A nanobody against a DUF2249 domain protein

We start with a nanobody that lays its CDR3 loop and part of its framework against a DUF2249 domain-containing protein from Eubacteriales. All the structures and binding effects here are computed, and none is measured.

Target: MSYENWKGKAQWFQTMDVRHIQGSFFEGLKKRAEALEVGEGLHIIQTFEPHPLYAVMEGLGYEHHTEQRGEAEFHVWFCRVEKKEGDSSAPFKPLALLNYPMIKVSASVR

Starting nanobody: DVQLQESGGGLVQAGGSLRLSCAASGSTFSIYVMGWWRQAPGKEREFVARIEKDGSTYLADSVKGRFTISIDSAENTLALQMNRLKPEDTAVYYCFAFDLDNYWGQGTQVTVSS

A model of the two together, with the target as the first chain:
Amino acid sequence: MSYENWKGKAQWFQTMDVRHIQGSFFEGLKKRAEALEVGEGLHIIQTFEPHPLYAVMEGLGYEHHTEQRGEAEFHVWFCRVEKKEGDSSAPFKPLALLNYPMIKVSASVR
Amino acid sequence: DVQLQESGGGLVQAGGSLRLSCAASGSTFSIYVMGWWRQAPGKEREFVARIEKDGSTYLADSVKGRFTISIDSAENTLALQMNRLKPEDTAVYYCFAFDLDNYWGQGTQVTVSS
């Protein structure tokens, strides 16, 4: 629903396709996000839904909208809807230790 | 930072099998996704398979039924079991990880001869 409020602007957001970046992209993304004004945004293309980015961007005052446009093509638009005063670096809680389950995954995981 | 190292590539006849491994080291506790991509000469790097933090797995349509992705959390390694290999599977295979940033291995060559 919030996307409907800024959907018309999203087509003009600068695109960053991170699917093939061979180095770090996150610090550049964060610096740009910190510099944008309310009503401005970014368009990210990734091979999966990048849930960890949602919390970071929310801490900077961004809403997001995500569309899957292919088996390995997720489009995320982030729009800045507020500048969080004193909260622009809102604490990003360290993620818990990543525990992948020991899953033997066969072709039948469908 | 996360460091990734692939192994297990080589030459195999069509119909054969290979098992790729990827050792992850460094600051691995925040990894949200691990997976495999491949790149054939003159083509763009393409998605092969991934496993997400919650254990969900996803495979490209071109490899479903033939490839299996898994993680050995005790050894902190990612594996790709490749069965019924075809010449079209010939590529450099890259290990991939994501926390808030992308990490790539150096790649391992897989060559499937007809």

Numbering is sequential along each chain. The binder's Val33, Phe96 and Phe98 gather around target Phe48, while its Leu100 and Asp101 meet the region around target Phe26. Its framework reaches target His20, Thr47 and Glu71. Each design is built on, and compared with, the best so far, which we call the template.

1. As long as L100Y and D101P are included, the binder is predicted to badly underperform the template. No reliable pose emerges. Tyrosine may crowd the hydrophobic patch that binder Leu100 fills, and proline cannot reproduce Asp101's hydrogen bonds to target Ser24, Phe25 and Phe26.

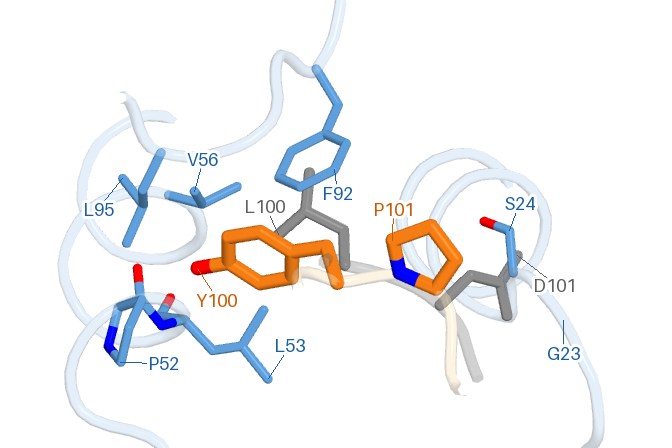
L100Y and D101P near target Ser24, Pro52 and Leu53, with old side chains gray, new ones orange and target residues blue. Throughout, dashed lines are the polar contacts of just the one model drawn; the text counts only contacts that most of the models share.

2. After D101N, the binder shows a predicted loss in affinity. The neutral amide keeps those hydrogen bonds, but its packing against target Phe25 goes, and in the shifted pose binder Phe98 leaves target Leu53. Those small losses may explain it.

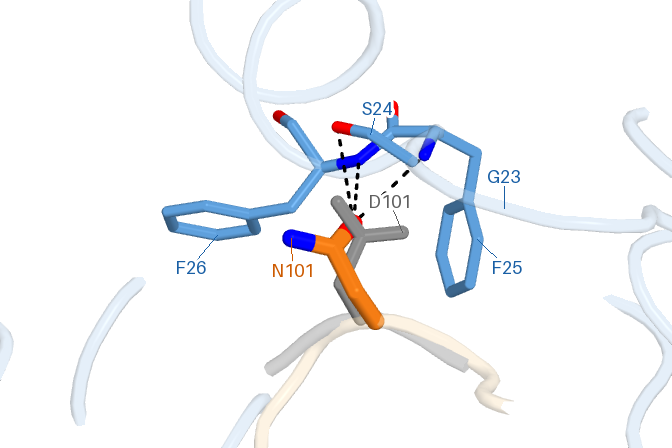
D101N beside target Ser24, Phe25 and Phe26.

3. For R50D with N102G, the model expects binding to fall steeply. The pose becomes uncertain. Binder Arg50 had hydrogen-bonded to the backbone of target Thr47, and binder Asn102 to target Val18 and Gln46. Both replacements are shorter, and one reverses a charge.

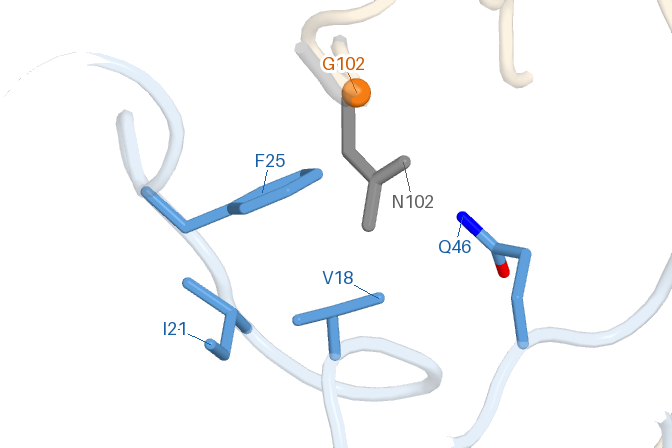
N102G near target Val18, Phe25 and Gln46.

4. Once R50W and N102F are introduced, the modelled interaction weakens sharply. Again we get no dependable pose. Bulky rings are probably poor stand-ins for those polar side chains, though we cannot separate the two effects.

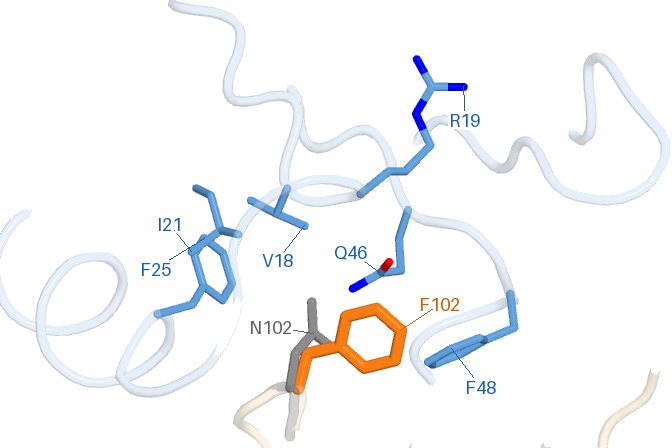
N102F near target Val18, Phe25 and Gln46.

5. If E52Y and D99P are applied, predicted binding goes far down. Binder Glu52 and Asp99 only grazed target Phe48 and Pro52, respectively, so lost contacts explain little, and the new pose is unresolved. Proline may distort CDR3.

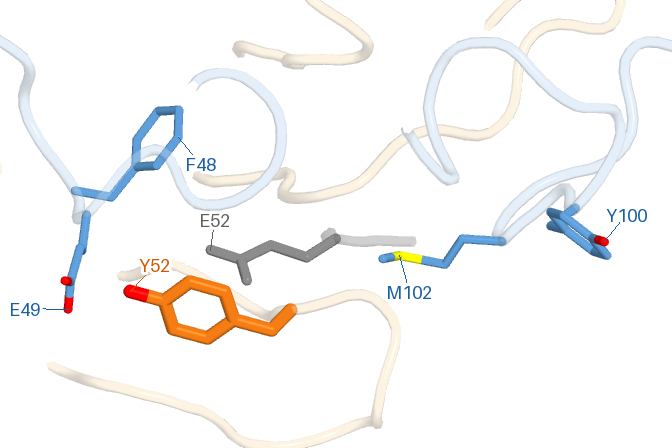
E52Y near target Phe48 and Glu49.

6. With E52Y and N102T, the binder's predicted hold tightens, and this becomes the template. Binder Tyr52 rests against target Phe48, while the binder's Thr102 gives up the asparagine's hydrogen bonds. The pose shifts, and binder Arg50 gains a bond to the backbone of target Glu71. Tyrosine's acceptance here casts suspicion on the proline in design 5.

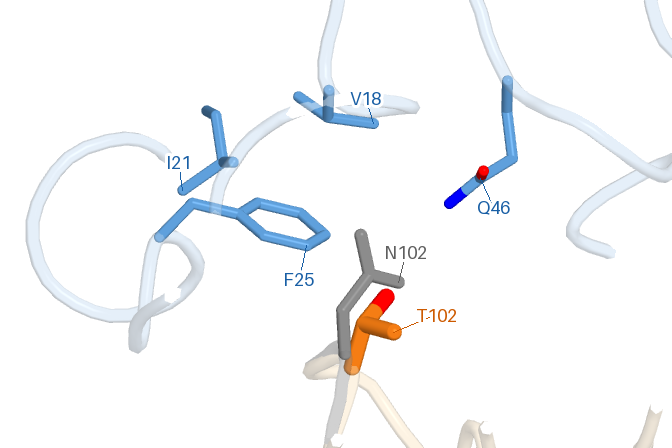
N102T near target Val18, Phe25 and Gln46.

7. As long as L100W and D101E are included, the binder is expected to fall far short of the template. The model cannot place it convincingly. Both side chains grow, perhaps too much for the patch at target Leu53 and Val56 and the short hydrogen bonds around target Ser24.

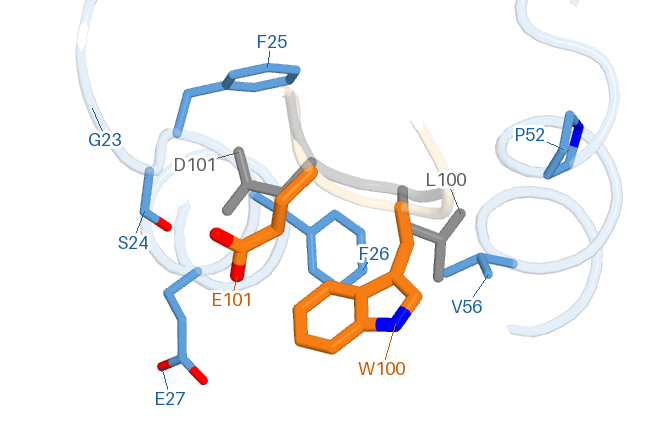
L100W and D101E near target Ser24, Phe26 and Val56.

8. After D101N on this newer template, the predicted loss in affinity is large. This time no trustworthy pose remains. Asparagine kept the hydrogen bonds around target Ser24 in design 2, so the contacts do not explain the severity.

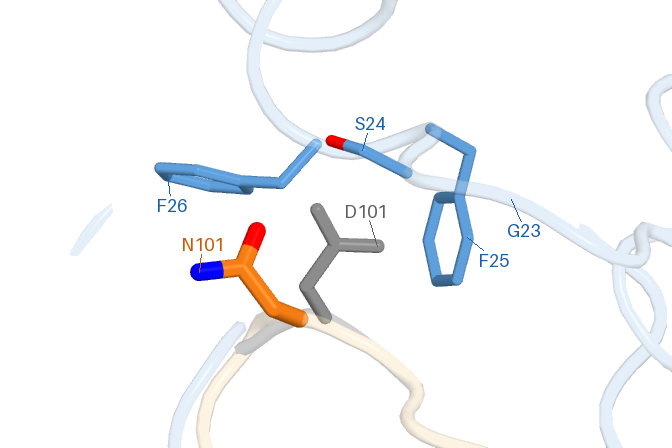
D101N beside target Gly23, Ser24 and Phe25.

9. For F96R, the model expects binding to drop a long way. It finds no credible pose. Binder Phe96 lay against target Phe48, and replacing its ring with a charged group probably spoils that hydrophobic contact.

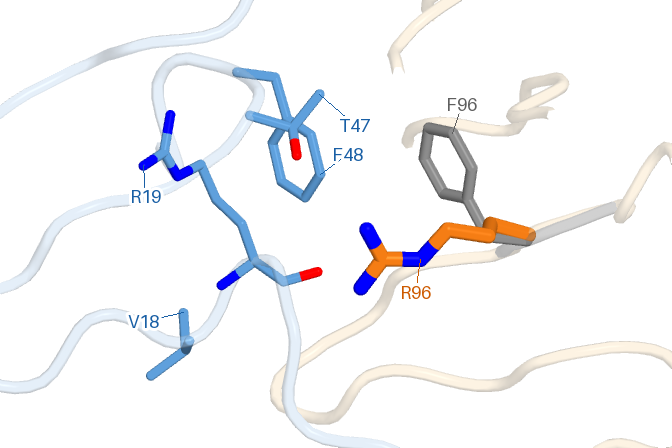
F96R near target Thr47 and Phe48.

10. Once K53T and T102Q are introduced, the computed interaction weakens. Binder Gln102 hydrogen-bonds to target Val18, Ile21 and Gln46, and binder Thr53 reaches the target's Pro101 to Ile103, where lysine had no steady partner. But the binder moves, its Phe47 leaving target Thr47 and its Phe98 leaving target Pro50. Extra hydrogen bonds need not make a better design.

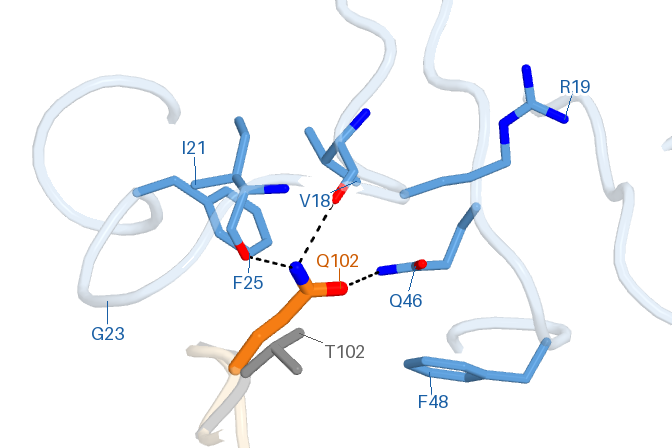
T102Q near target Val18, Ile21 and Gln46.

11. If R50H and F98L are applied, modelled binding goes down heavily. The binder's placement is unclear. Histidine probably cannot span the backbones of target Thr47 and Glu71 as Arg50 does. Leucine also replaces a ring touching target Phe48, Pro50 and Pro52, but its share is unknown.

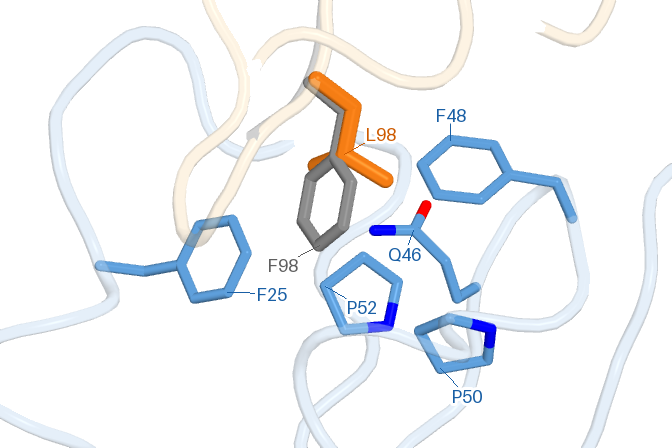
F98L near target Phe48, Pro50 and Pro52.

12. With Y32F and Y52E, the predicted hold loosens. Binder Phe32 keeps tyrosine's contacts with target His51 and Pro52, whereas the restored Glu52 only brushes target Phe48. Losing the ring at binder position 52 is the likelier cause, although the pose also shifts.

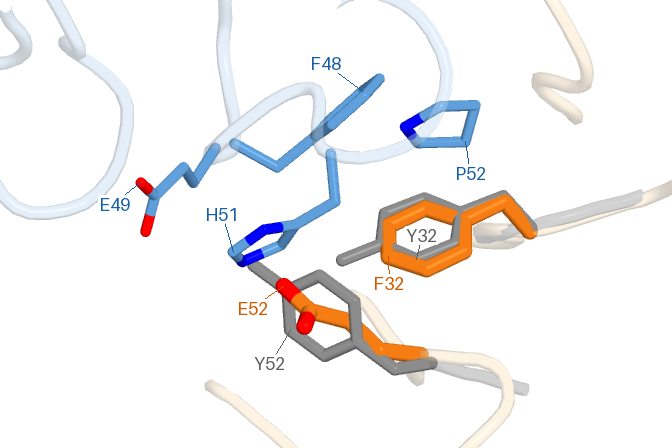
Y32F and Y52E near target Phe48, His51 and Pro52.

13. As long as Y32A and V33L are included, the binder is predicted to trail the template badly. No firm pose appears. Alanine removes the ring lying against target His51 and Pro52, and leucine may crowd target Phe48 where valine fitted.

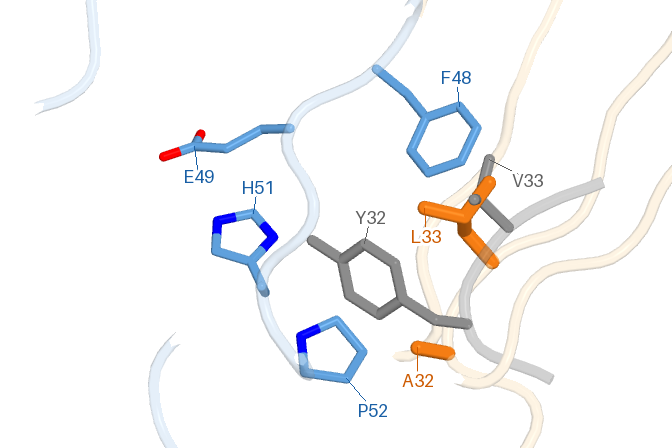
Y32A and V33L near target Phe48, His51 and Pro52.

14. After R50K, the binder shows a large predicted loss in affinity. Its pose is undetermined. Lysine keeps the positive charge, so we infer that arginine's reach and forked hydrogen-bonding group are what suit the backbones of target Thr47 and Glu71.

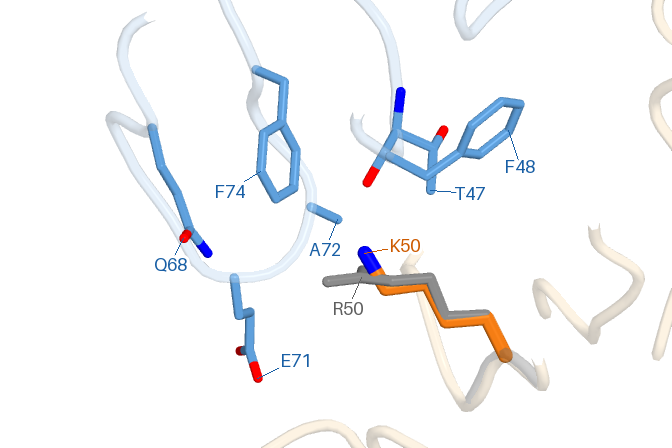
R50K near target Thr47, Glu71 and Phe74.

15. For Y32W with D101Y, the model expects binding to fall steeply. Binder Trp32 keeps its neighbours and adds a bond to the backbone of target Glu49. Binder Tyr101 reaches target Glu27 and Phe92 but abandons the hydrogen bonds to target Ser24, Phe25 and Phe26, plausibly the greater cost.

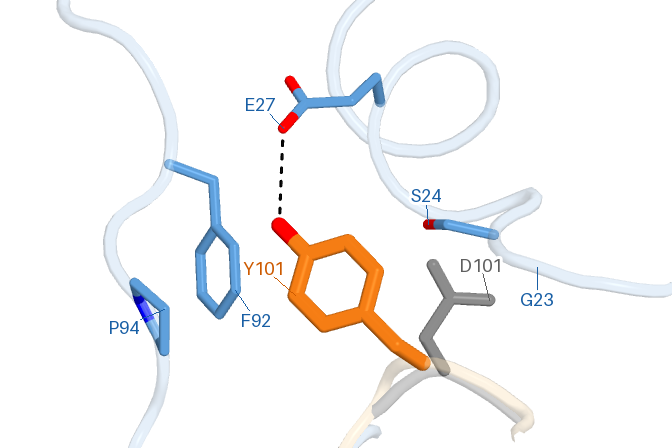
D101Y near target Ser24, Glu27 and Phe92.

16. Once R50F and D101Y are introduced, the modelled interaction weakens drastically. The model settles on no pose. Both substitutions put rings where the binder was hydrogen-bonding to target backbone, and either could be responsible.

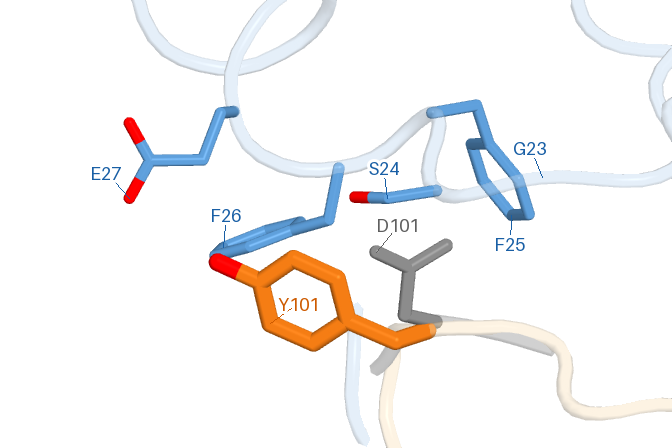
D101Y near target Ser24, Phe25 and Phe26.

17. If F98G is applied, predicted binding goes up, and this becomes the template. Glycine gives up the ring's contacts with target Pro50 and Pro52 and scarcely reaches target Phe48. As the pose shifts, binder Tyr32 gains target Phe48 and a backbone bond to target Glu49. Binder Arg50 loses target Thr47 but meets target Phe74, and binder Trp104 loses its bond to target Ile21. Removing the ring may let its neighbours settle better.

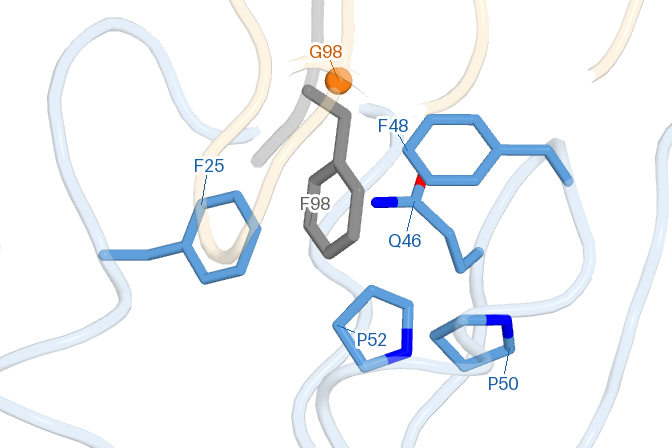
F98G near target Phe48, Pro50 and Pro52.

18. With L59Y, the predicted hold is essentially unchanged, and we keep the template. Leucine and tyrosine alike only skim target Glu71, so this position probably contributes little.

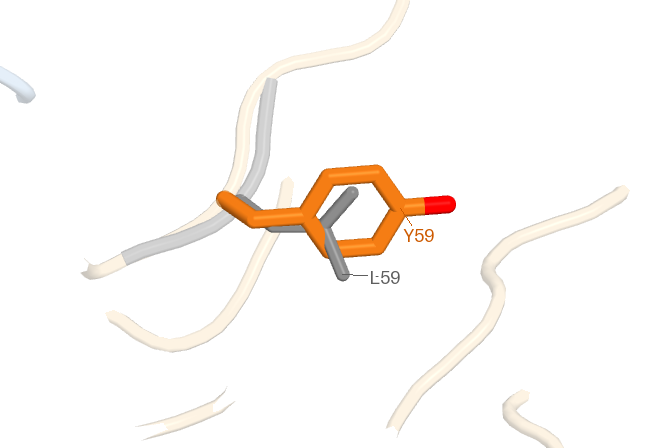
L59Y, with no target residue close enough to be drawn.

19. As long as Y32F and D101N are included, the binder is predicted to outbind the template, and we keep both. Binder Phe32 stays against target Phe48, Pro50 and Pro52 but loses target His51 and the bond to target Glu49. Binder Asn101 keeps all of aspartate's current contacts. The contacts do not explain the gain. Both substitutions appeared in poorer designs earlier, so their effects may depend on each other or on the pose that Gly98 allows.

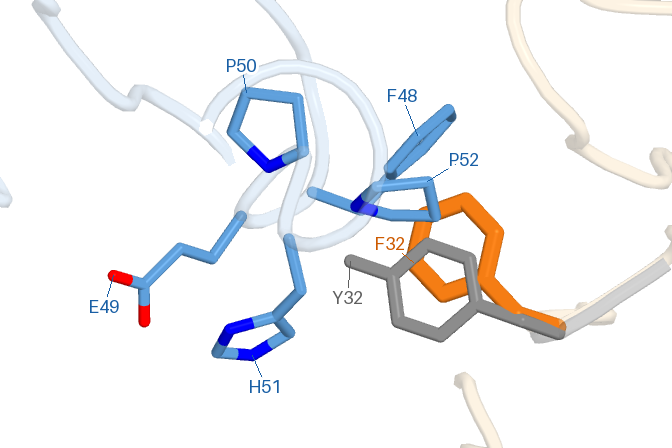
Y32F near target Phe48, Pro50 and Pro52.

That last design is the best overall. It carries Y32F, E52Y, F98G, D101N and N102T, has a confidently modelled interface, and is predicted to bind far better than the start.

Final nanobody: DVQLQESGGGLVQAGGSLRLSCAASGSTFSIFVMGWWRQAPGKEREFVARIYKDGSTYLADSVKGRFTISIDSAENTLALQMNRLKPEDTAVYYCFAGDLNTYWGQGTQVTVSS

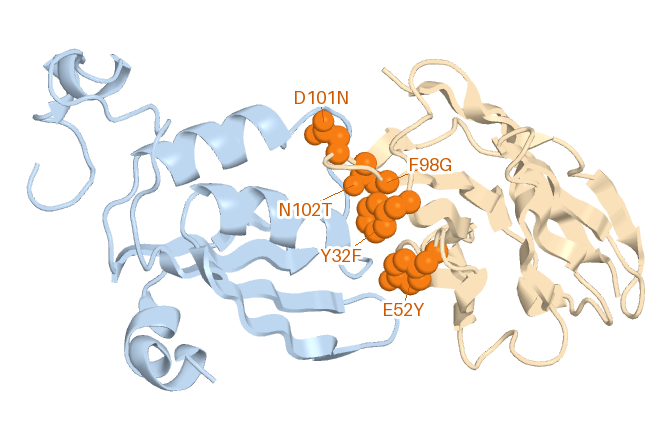
The final complex, with the target pale blue, the binder pale orange and the side chains that differ from the start as orange spheres.

So what does this target want? The predictions favor a hydrophobic surround for target Phe48, made of rings at binder positions 32, 52 and 96, with Val33 alongside and glycine leaving room at 98. They favor binder Leu100 against target Phe26, Pro52, Leu53 and Val56, though its replacements were never tested alone. The binder's Trp37 and Phe47 complete the packing near target Ala72.

For polar contacts, they favor binder Arg50, bonded to the backbone of target Glu71, and a short side chain at binder position 101 that bonds to target Ser24 and the backbone just after it. That means aspartate in the earlier templates and asparagine only in the final combination. Binder Thr102 ends up bonded to target Gln46.

The predictions argue against replacing binder Arg50, even with lysine, and against arginine at binder position 96. Less directly, since these came in pairs, they discourage proline at binder positions 99 and 101 and larger side chains at 100 and 101.